Student: A tryptophan lies on one strand of our target, an L,D-carboxypeptidase/transpeptidase. How does this 63-residue minibinder meet it?

The target sequence is: MEIIVDRKYKKATYTISNLTINGKWFCNVVEDTDRNLDSTMSPEYIKKVKDVNKNGINDDAITAIPKGTYKVTLNVVSPKFVKKDYYKKFCNGKLPRLLNVPGFDGVLMHCGSTAKSSAGCLILGYNKIKGGVIDSQKAFELVYKELLKDKDNITIKIL

The starting binder is: NLTKEEAEEFFELAYGAMTDDDREAMEAARRRGLSALNAAQGRFAREMGYKSKREFLEFLKSL

In silico complex, binder last:
């Protein structure tokens, strides 16, 4: 099962993409600013680019993840999200998690509306507003149910 | 072919899937007439991985 995230709008404070699964369009994605990172770059360089305020602390994580291909797991509980009733009830806190993203930890697909709630994650929804998405839970559930059909064999390609 | 009403619904519901270039091309097709709009929507639906514009419209309506 292959997820493709095709970045179509790259703006100063957000990135909007199309999301396909096995070649079929499902929804949009909102991410932070695309800073032209790719997975061949060193984690050290990527962390330096992420440190936008140059303070050496990961406190302004407003950078989209590097382009590349990553494995996705549905088998890891996200401690922050399992505390939220919606995610506990829907998926027992097992949000889709991208593995081995250089320079990033805990990269998830989750609900939201703008890049402000992203922190390097992929926010699912429908791009019917400028710089954001609507109906994020509908998009999240649709994608999650599709991923469950082949849950141990999921890749995502960020273009 | 989609009716005029169905083609307008397609355009509204597929907004998030379309780039600005896609929207501009469909607006141009719309100005040429319903037949041209249907052809553009058929091509777009296949680019989105659907067998037909009607299949894609049915998916969009289910959202």
């Amino acid at each position: 099962m292959e997820i493709i995230v095709d970045r179509k709008y790259k703006k100063a404070t957000y990135t909007i993409s199309n999301l396909t699964i096995n070649g079929k369009w499902f929804c949009n994605v909102v991410e932070d600013t695309d800073r032209n990172l790719d997975s061949t770059m060193s984690p050290e360089y990527i962390k330096k680019v992420k440190d936008v305020n140059k303070n050496g602390i990961n406190d302004d994580a407003i950078t989209a993840i590097p382009k590349g291909t990553y494995k996705v797991t549905l088998n890891v509980v996200s401690p922050k999200f399992v505390k939220k009733d919606y995610y506990k009830k829907f998926c027992n806190g097992k949000l889709p998690r991208l593995l081995n993203v250089p320079g990033f930890d805990g990269v998830l697909m989750h609900c939201g509306s703008t890049a402000k709630s992203s922190a390097g994650c992929l926010i699912l929804g429908y791009n019917k507003i400028k710089g954001g998405v609507i109906d994020s839970q509908k998009a999240f559930e649709l994608v999650y149910k599709e991923l469950l059909k082949d849950k141990d064999n999921i890749t995502i390609k960020i273009l | 072919n989609l009716t005029k009403e169905e083609a307008e619904e397609f355009f509204e519901l597929a907004y998030g899937a379309m780039t600005d270039d896609d929207r501009e091309a469909m607006e141009a097709a719309r100005r040429r007439g319903l037949s041209a709009l249907n052809a553009a929507q058929g091509r777009f639906a296949r680019e989105m991985g659907y067998k037909s514009k009607r299949e894609f419209l049915e998916f969009l309506k289910s959202l």

Tutor: That is the target's Trp25, and the binder's Ala17, Met48, Phe56 and Phe59 pack against it. Nearby, the binder's backbone hydrogen-bonds to the target's Lys8, Asn18 and Asn28. Every structure and binding verdict here comes from computation, with no experiment behind it. Each mutant is built on the running best and compared with it.

Student: In binder helix 1, Leu13 grazes the target's Lys128. Is L13I predicted to raise, lower or preserve binding?

Tutor: Lower it sharply, leaving no reliable bound structure. So faint a contact hardly explains that. Isoleucine branches close to the backbone and may disturb the binder's own helix packing.

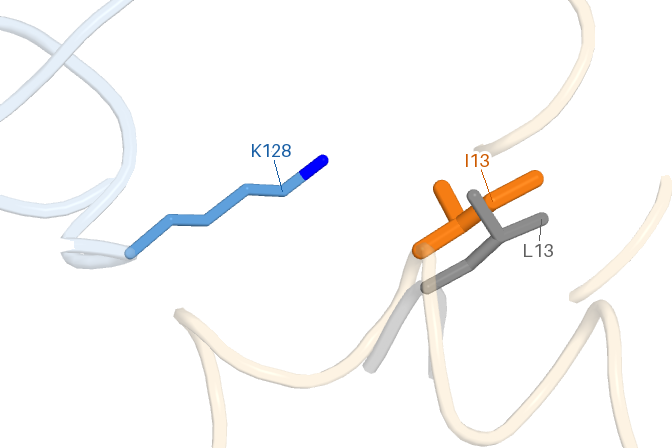
L13I beside the target's Lys128, with the old side chain gray, the new one orange and target residues blue. These views use one predicted model apiece and draw its polar contacts as dashes; only those that persist from model to model count as bonds in the text.

Student: Asp20 in helix 2 hydrogen-bonds and packs with the target's Tyr9. Met48 in helix 3 packs on Trp25 and shares a backbone hydrogen bond with it, while Leu60 in helix 4 just brushes that residue. After D20E/M48F/L60R, does the binder bind more or less avidly?

Tutor: Far less avidly, the prediction says, and its placement becomes uncertain. A rigid ring or a new charge beside Trp25 could be disruptive, but the replacements can't be separated.

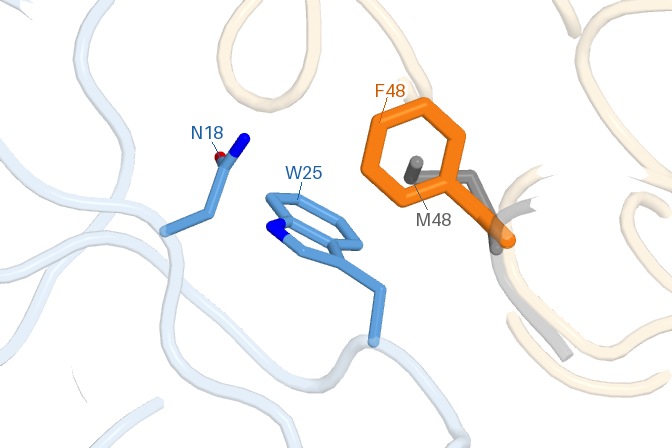
M48F with the target's Asn18 and Trp25.

Student: How does L60I, changing only that light contact with Trp25, stack up against the running best?

Tutor: Behind it in predicted binding. Isoleucine still brushes Trp25, so the contacts offer no explanation. It may suit the helix less well than leucine.

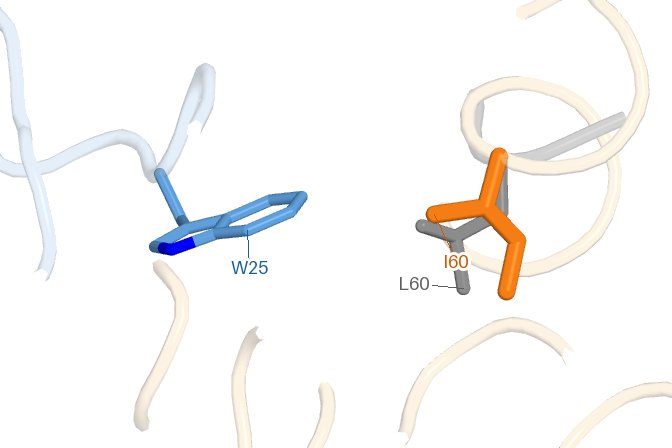
L60I near the target's Trp25.

Student: Ala17 in helix 1 packs on Trp25, and its backbone bonds to the target's Asn18. Met48 holds Trp25 through both side chain and backbone. Is A17L/M48N a tighter or looser binder?

Tutor: Much looser, by prediction, with no dependable docking. Leucine may overfill alanine's space, or polar asparagine may be a poor partner for the tryptophan ring.

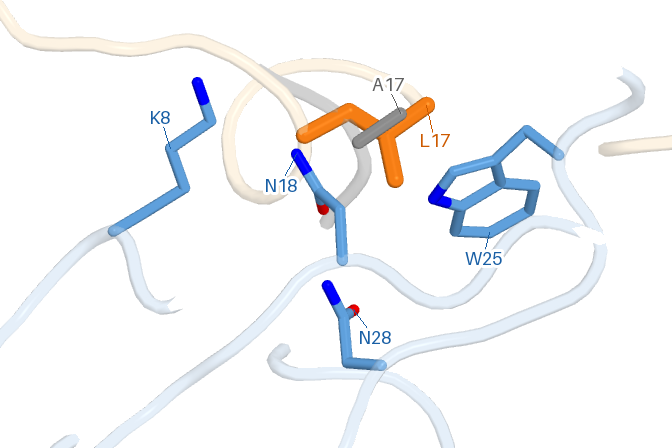
A17L among the target's Lys8, Asn18, Trp25 and Asn28.

Student: D20E/E47K changes the aspartate bonded to the target's Tyr9 and a helix 3 glutamate with no lasting target contact. How would you describe its predicted impact?

Tutor: Positive, most likely, and it becomes the running best. Yet Glu20 loses the hydrogen bonds and only grazes Tyr9, while Lys47 makes no stable contact. The interface doesn't account for the gain.

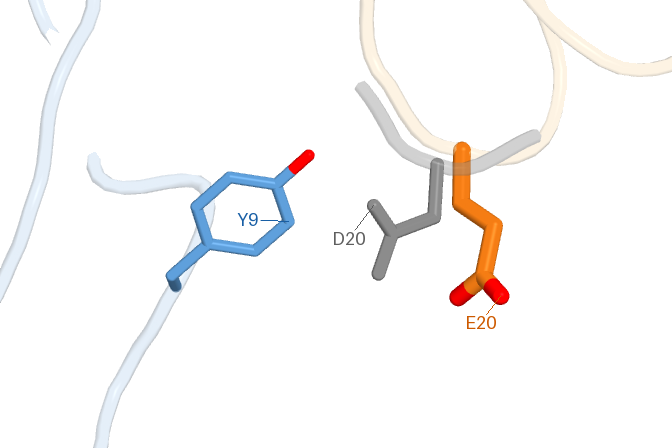
D20E beside the target's Tyr9.

Student: Phe59 in helix 4 rests against the target's Trp25, Phe26 and Leu142. Does F59I raise, lower or preserve binding?

Tutor: It lowers predicted binding greatly, and no convincing complex forms. Isoleucine is also hydrophobic, but probably lacks the reach and flat face to cover this patch.

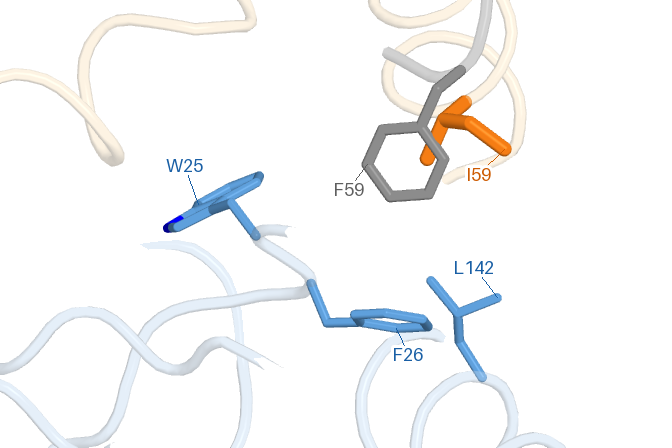
F59I with the target's Trp25, Phe26 and Leu142.

Student: Gly16 in helix 1 bonds through its backbone to the target's Lys8 and Asn28, and Gly42 in helix 3 has no steady contact. After G16D/G42D, is binding more or less avid?

Tutor: Apparently neither; predicted binding looks unchanged, so the running best stays. Asp16 keeps the backbone bonds, packs on Trp25 and Lys128, and forms a salt bridge with that lysine. Asp42 makes no steady contact. Stripping water from the charges may cancel the benefit, or Asp42 may offset it.

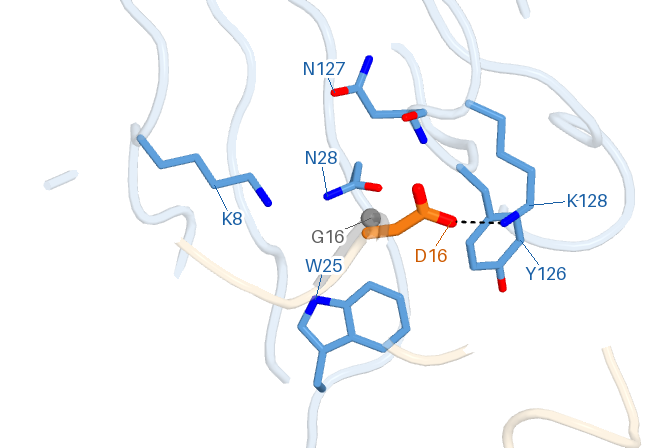
G16D among the target's Lys8, Trp25, Asn28, Tyr126, Asn127 and Lys128.

Student: Our Glu20 only grazes the target's Tyr9. How does the reversion E20D stack up?

Tutor: Roughly level in the prediction, so Glu20 stays. Aspartate regains its hydrogen bonds and packing with Tyr9 to no evident benefit. Since this mutant differs from the start only by E47K, that replacement probably supplied the earlier gain, perhaps through overall charge or helix stability.

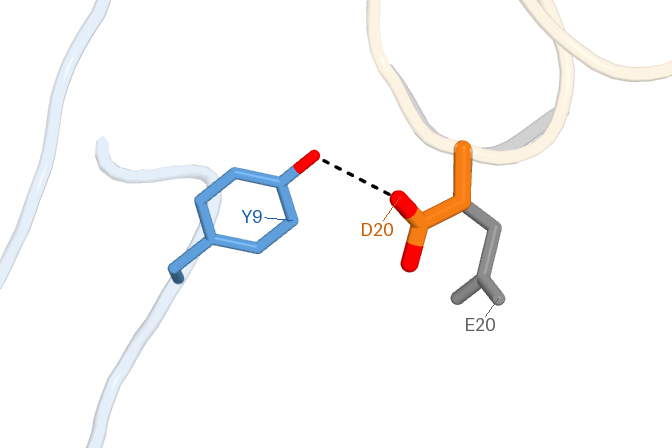
E20D next to the target's Tyr9.

Student: The binder's last residue, Leu63, packs on the target's Tyr126. Is L63M tighter or looser?

Tutor: Looser, as modelled. Methionine keeps Tyr126, reaches the target's Leu142 and makes a backbone bond to Lys138. Extra contacts needn't help, and ordering a more flexible side chain may cost more than they return.

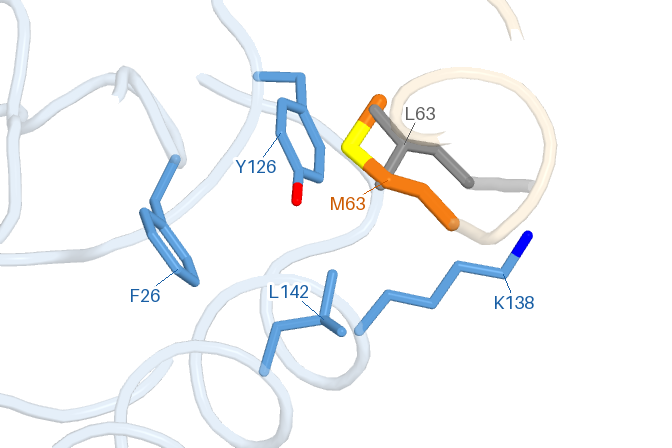
L63M with the target's Phe26, Tyr126, Lys138 and Leu142.

Student: Tyr15 in helix 1 now skims the target's Asn127, and Phe56 in helix 4 packs on Trp25. What is the impact of Y15M/F56Y?

Tutor: Strongly negative, the model suggests, with no trustworthy binding arrangement. A hydroxyl added near Trp25 might be unwelcome, though this pair can't tell us which replacement is responsible.

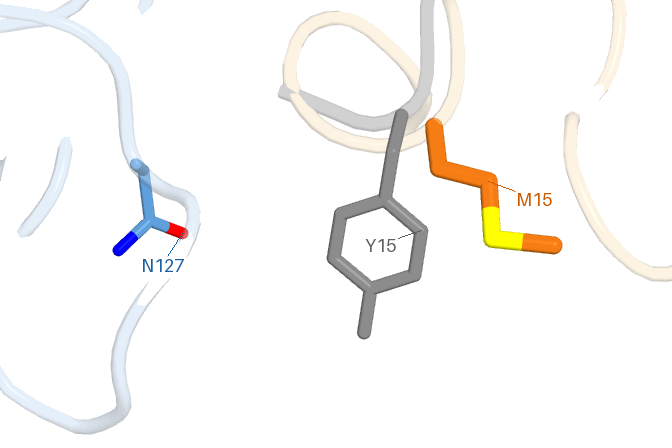
Y15M near the target's Asn127, with the mutant laid onto the earlier design's pose.

Student: Y15L/G16D/L37M alters that same tyrosine, the glycine bonded to Lys8 and Asn28, and a helix 3 leucine without steady target contact. Does it raise, lower or preserve binding?

Tutor: It raises predicted binding, and all three are carried forward. Asp16 again keeps the backbone bonds, packs on Trp25 and Lys128, and pairs with the lysine's charge. Leu15 and Met37 have no persistent contacts. It's tempting to credit the salt bridge, but that also appeared in a level mutant, and nothing isolates it.

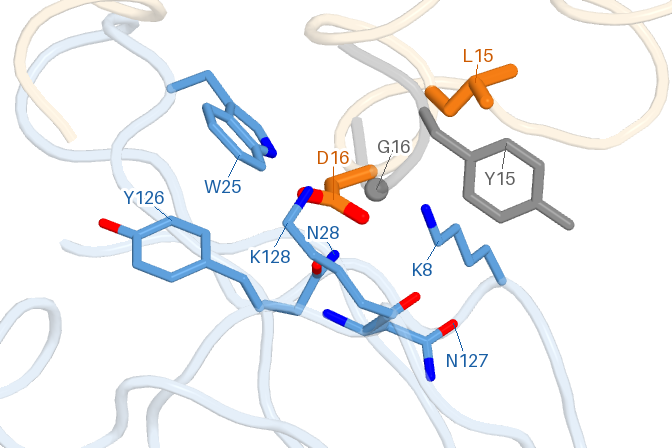
G16D and Y15L with the target's Lys8, Trp25, Asn28, Tyr126, Asn127 and Lys128.

Student: Tyr50, in a binder loop, packs on the target's Lys24 and hydrogen-bonds to the backbone of Trp25. After Y50T, is binding more or less avid?

Tutor: Much less avid, it seems from the model. Threonine scarcely reaches Lys24, and the hydrogen bond is gone. It has a hydroxyl too, but presumably needs tyrosine's length to deliver it to the strand.

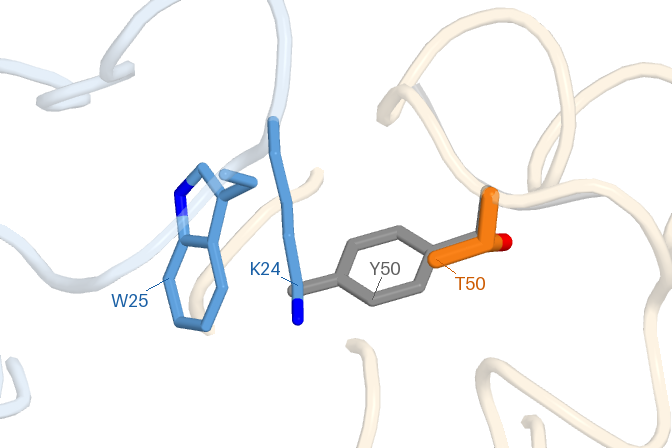
Y50T beside the target's Lys24 and Trp25.

Student: Asp16 has its backbone bonds, its packing on Trp25 and its salt bridge with Lys128. How does D16L stack up?

Tutor: Ahead in predicted binding, making it the running best. Leucine gives up the salt bridge, keeps the backbone bonds and packs on the target's Trp25, Tyr126, Asn127 and Lys128. I infer that filling this space with a nonpolar group is worth more than pairing charges. Lysine's long hydrocarbon stem is a packing surface too.

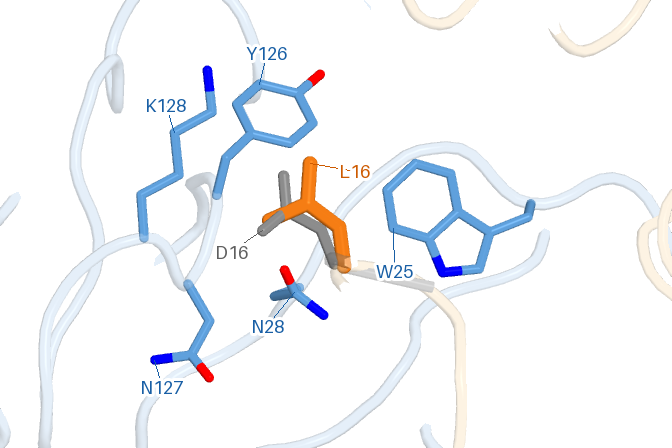
D16L among the target's Trp25, Asn28, Tyr126, Asn127 and Lys128.

Student: L16F/L60F replaces that well-packed leucine and the one brushing Trp25. Tighter or looser?

Tutor: Predicted to be far looser. Phe16 keeps the same packing partners but loses the backbone bond to Lys8. Phe60 packs on the target's Trp25 and Phe26, while the binder's Phe56 and Phe59 lose their hold on Trp25. The added rings seem to crowd out existing contacts, though their shares of the loss are unknown.

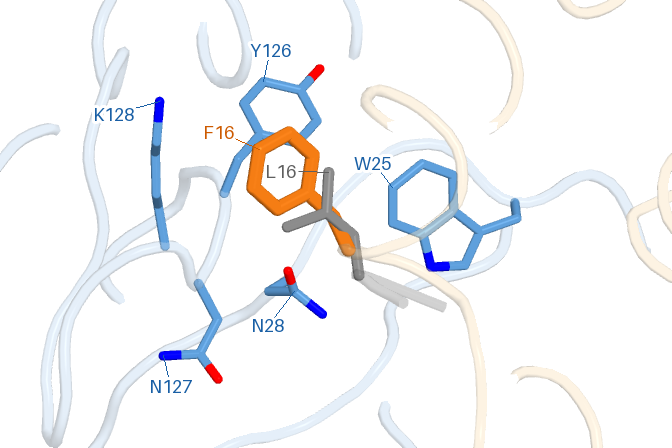
L16F with the target's Trp25, Asn28, Tyr126, Asn127 and Lys128.

Student: Phe56 packs on Trp25 in the running best. What is the impact of F56Y alone?

Tutor: Negative, the computation indicates. Tyrosine still packs on Trp25, so no lost contact explains it. Its hydroxyl gains no bond to the target and may sit poorly in nonpolar surroundings. That could also have contributed to the Y15M/F56Y result.

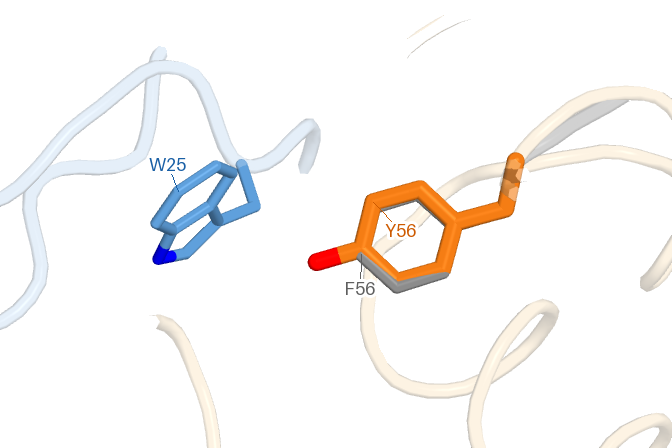
F56Y against the target's Trp25.

Student: Ala17 touches Trp25 and bonds to Asn18, and Leu63 lies on Tyr126. Does A17L/L63R raise, lower or preserve binding?

Tutor: It lowers predicted binding steeply, and the binder finds no settled position. Both mutants containing A17L behave this way, which suggests limited room there, but neither isolates it. Arginine could also be repelled by the target's nearby lysines.

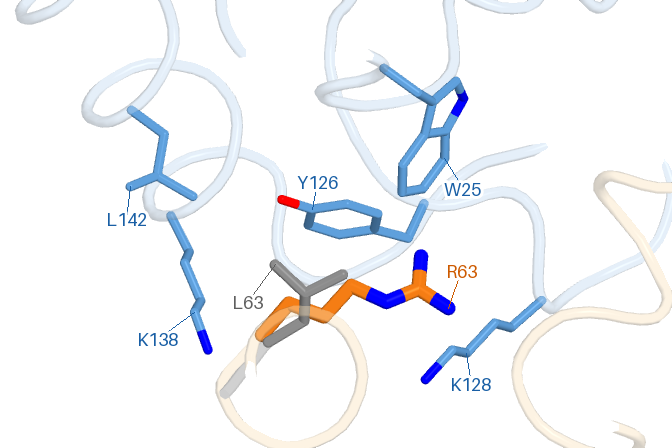
L63R with the target's Trp25, Tyr126, Lys128, Lys138 and Leu142.

Student: L16I/A17G/F59M changes three residues that pack on Trp25, with Leu16 also covering the Tyr126 loop and Phe59 reaching Leu142. More or less avid?

Tutor: Less avid, according to the model. Ile16 keeps leucine's contacts. Gly17 keeps the bond to Asn18 but loses Trp25, and Met59 keeps Trp25 but loses Leu142. The binder's Phe56 also leaves Trp25 as Leu63 moves onto it. Thinner packing is a plausible cause, though no single replacement can be blamed.

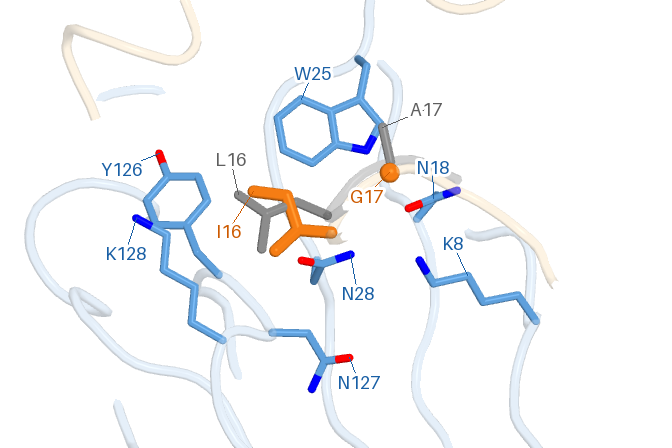
L16I and A17G among the target's Lys8, Asn18, Trp25, Asn28, Tyr126, Asn127 and Lys128.

Student: Leu63 still rests on the target's Tyr126. How does L63Q stack up?

Tutor: Behind the running best in predicted binding. Glutamine packs on Tyr126 and adds a hydrogen bond, but that may merely replace one with water. As with methionine, a more flexible side chain seems a poor trade for compact, nonpolar leucine.

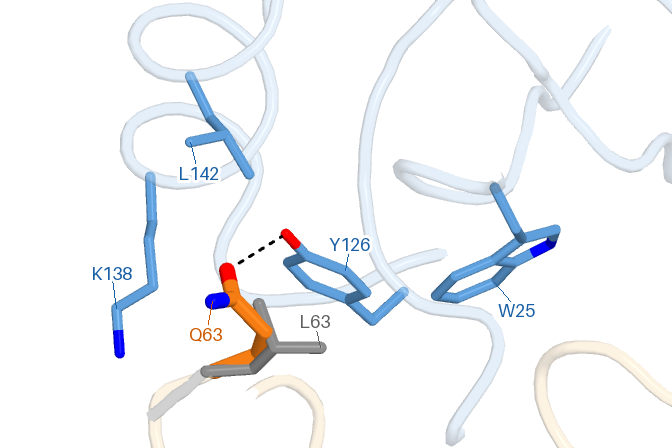
L63Q with the target's Trp25, Tyr126, Lys138 and Leu142.

Student: Which design is best overall?

Tutor: The one produced by D16L. Relative to the start it carries Y15L/G16L/D20E/L37M/E47K, and it is predicted to bind far better, with a confidently modelled interface.

Its sequence is: NLTKEEAEEFFELALLAMTEDDREAMEAARRRGLSAMNAAQGRFARKMGYKSKREFLEFLKSL

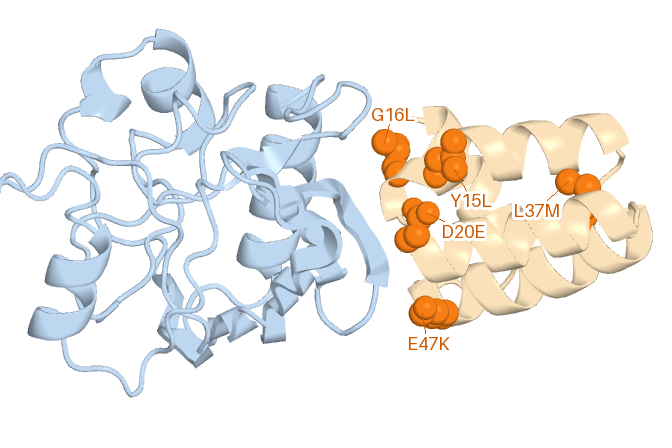
The whole final complex, with the target pale blue, the binder pale orange and side chains that differ from the start as orange spheres.

Student: So what does this target want from a binder?

Tutor: The predictions favor a fitted nonpolar cover over its Trp25, made by binder positions 16, 17, 48, 56 and 59. Leucine is preferred to aspartate at 16, where it also packs on the target's Tyr126 to Lys128 loop. Phenylalanine suits 56 and 59, with the latter reaching the target's Leu142. Alanine at 17 and methionine at 48 look worth keeping, although they were only changed in combinations.

Around that cover, the predictions favor tyrosine at 50 to reach the backbone of Trp25, and leucine at 63 against Tyr126. The final model also keeps backbone hydrogen bonds from binder residues 16 to 18 to the target's Lys8, Asn18 and Asn28, and from Met48 to Trp25. Lys47 seems to help indirectly, while bonds to Tyr9 appear dispensable.

They argue against isoleucine at 13, 59 or 60, a short side chain at 50, a hydroxyl at 56 and adding rings at both 16 and 60. Above all, they disfavor trading snug nonpolar packing for an extra hydrogen bond or salt bridge.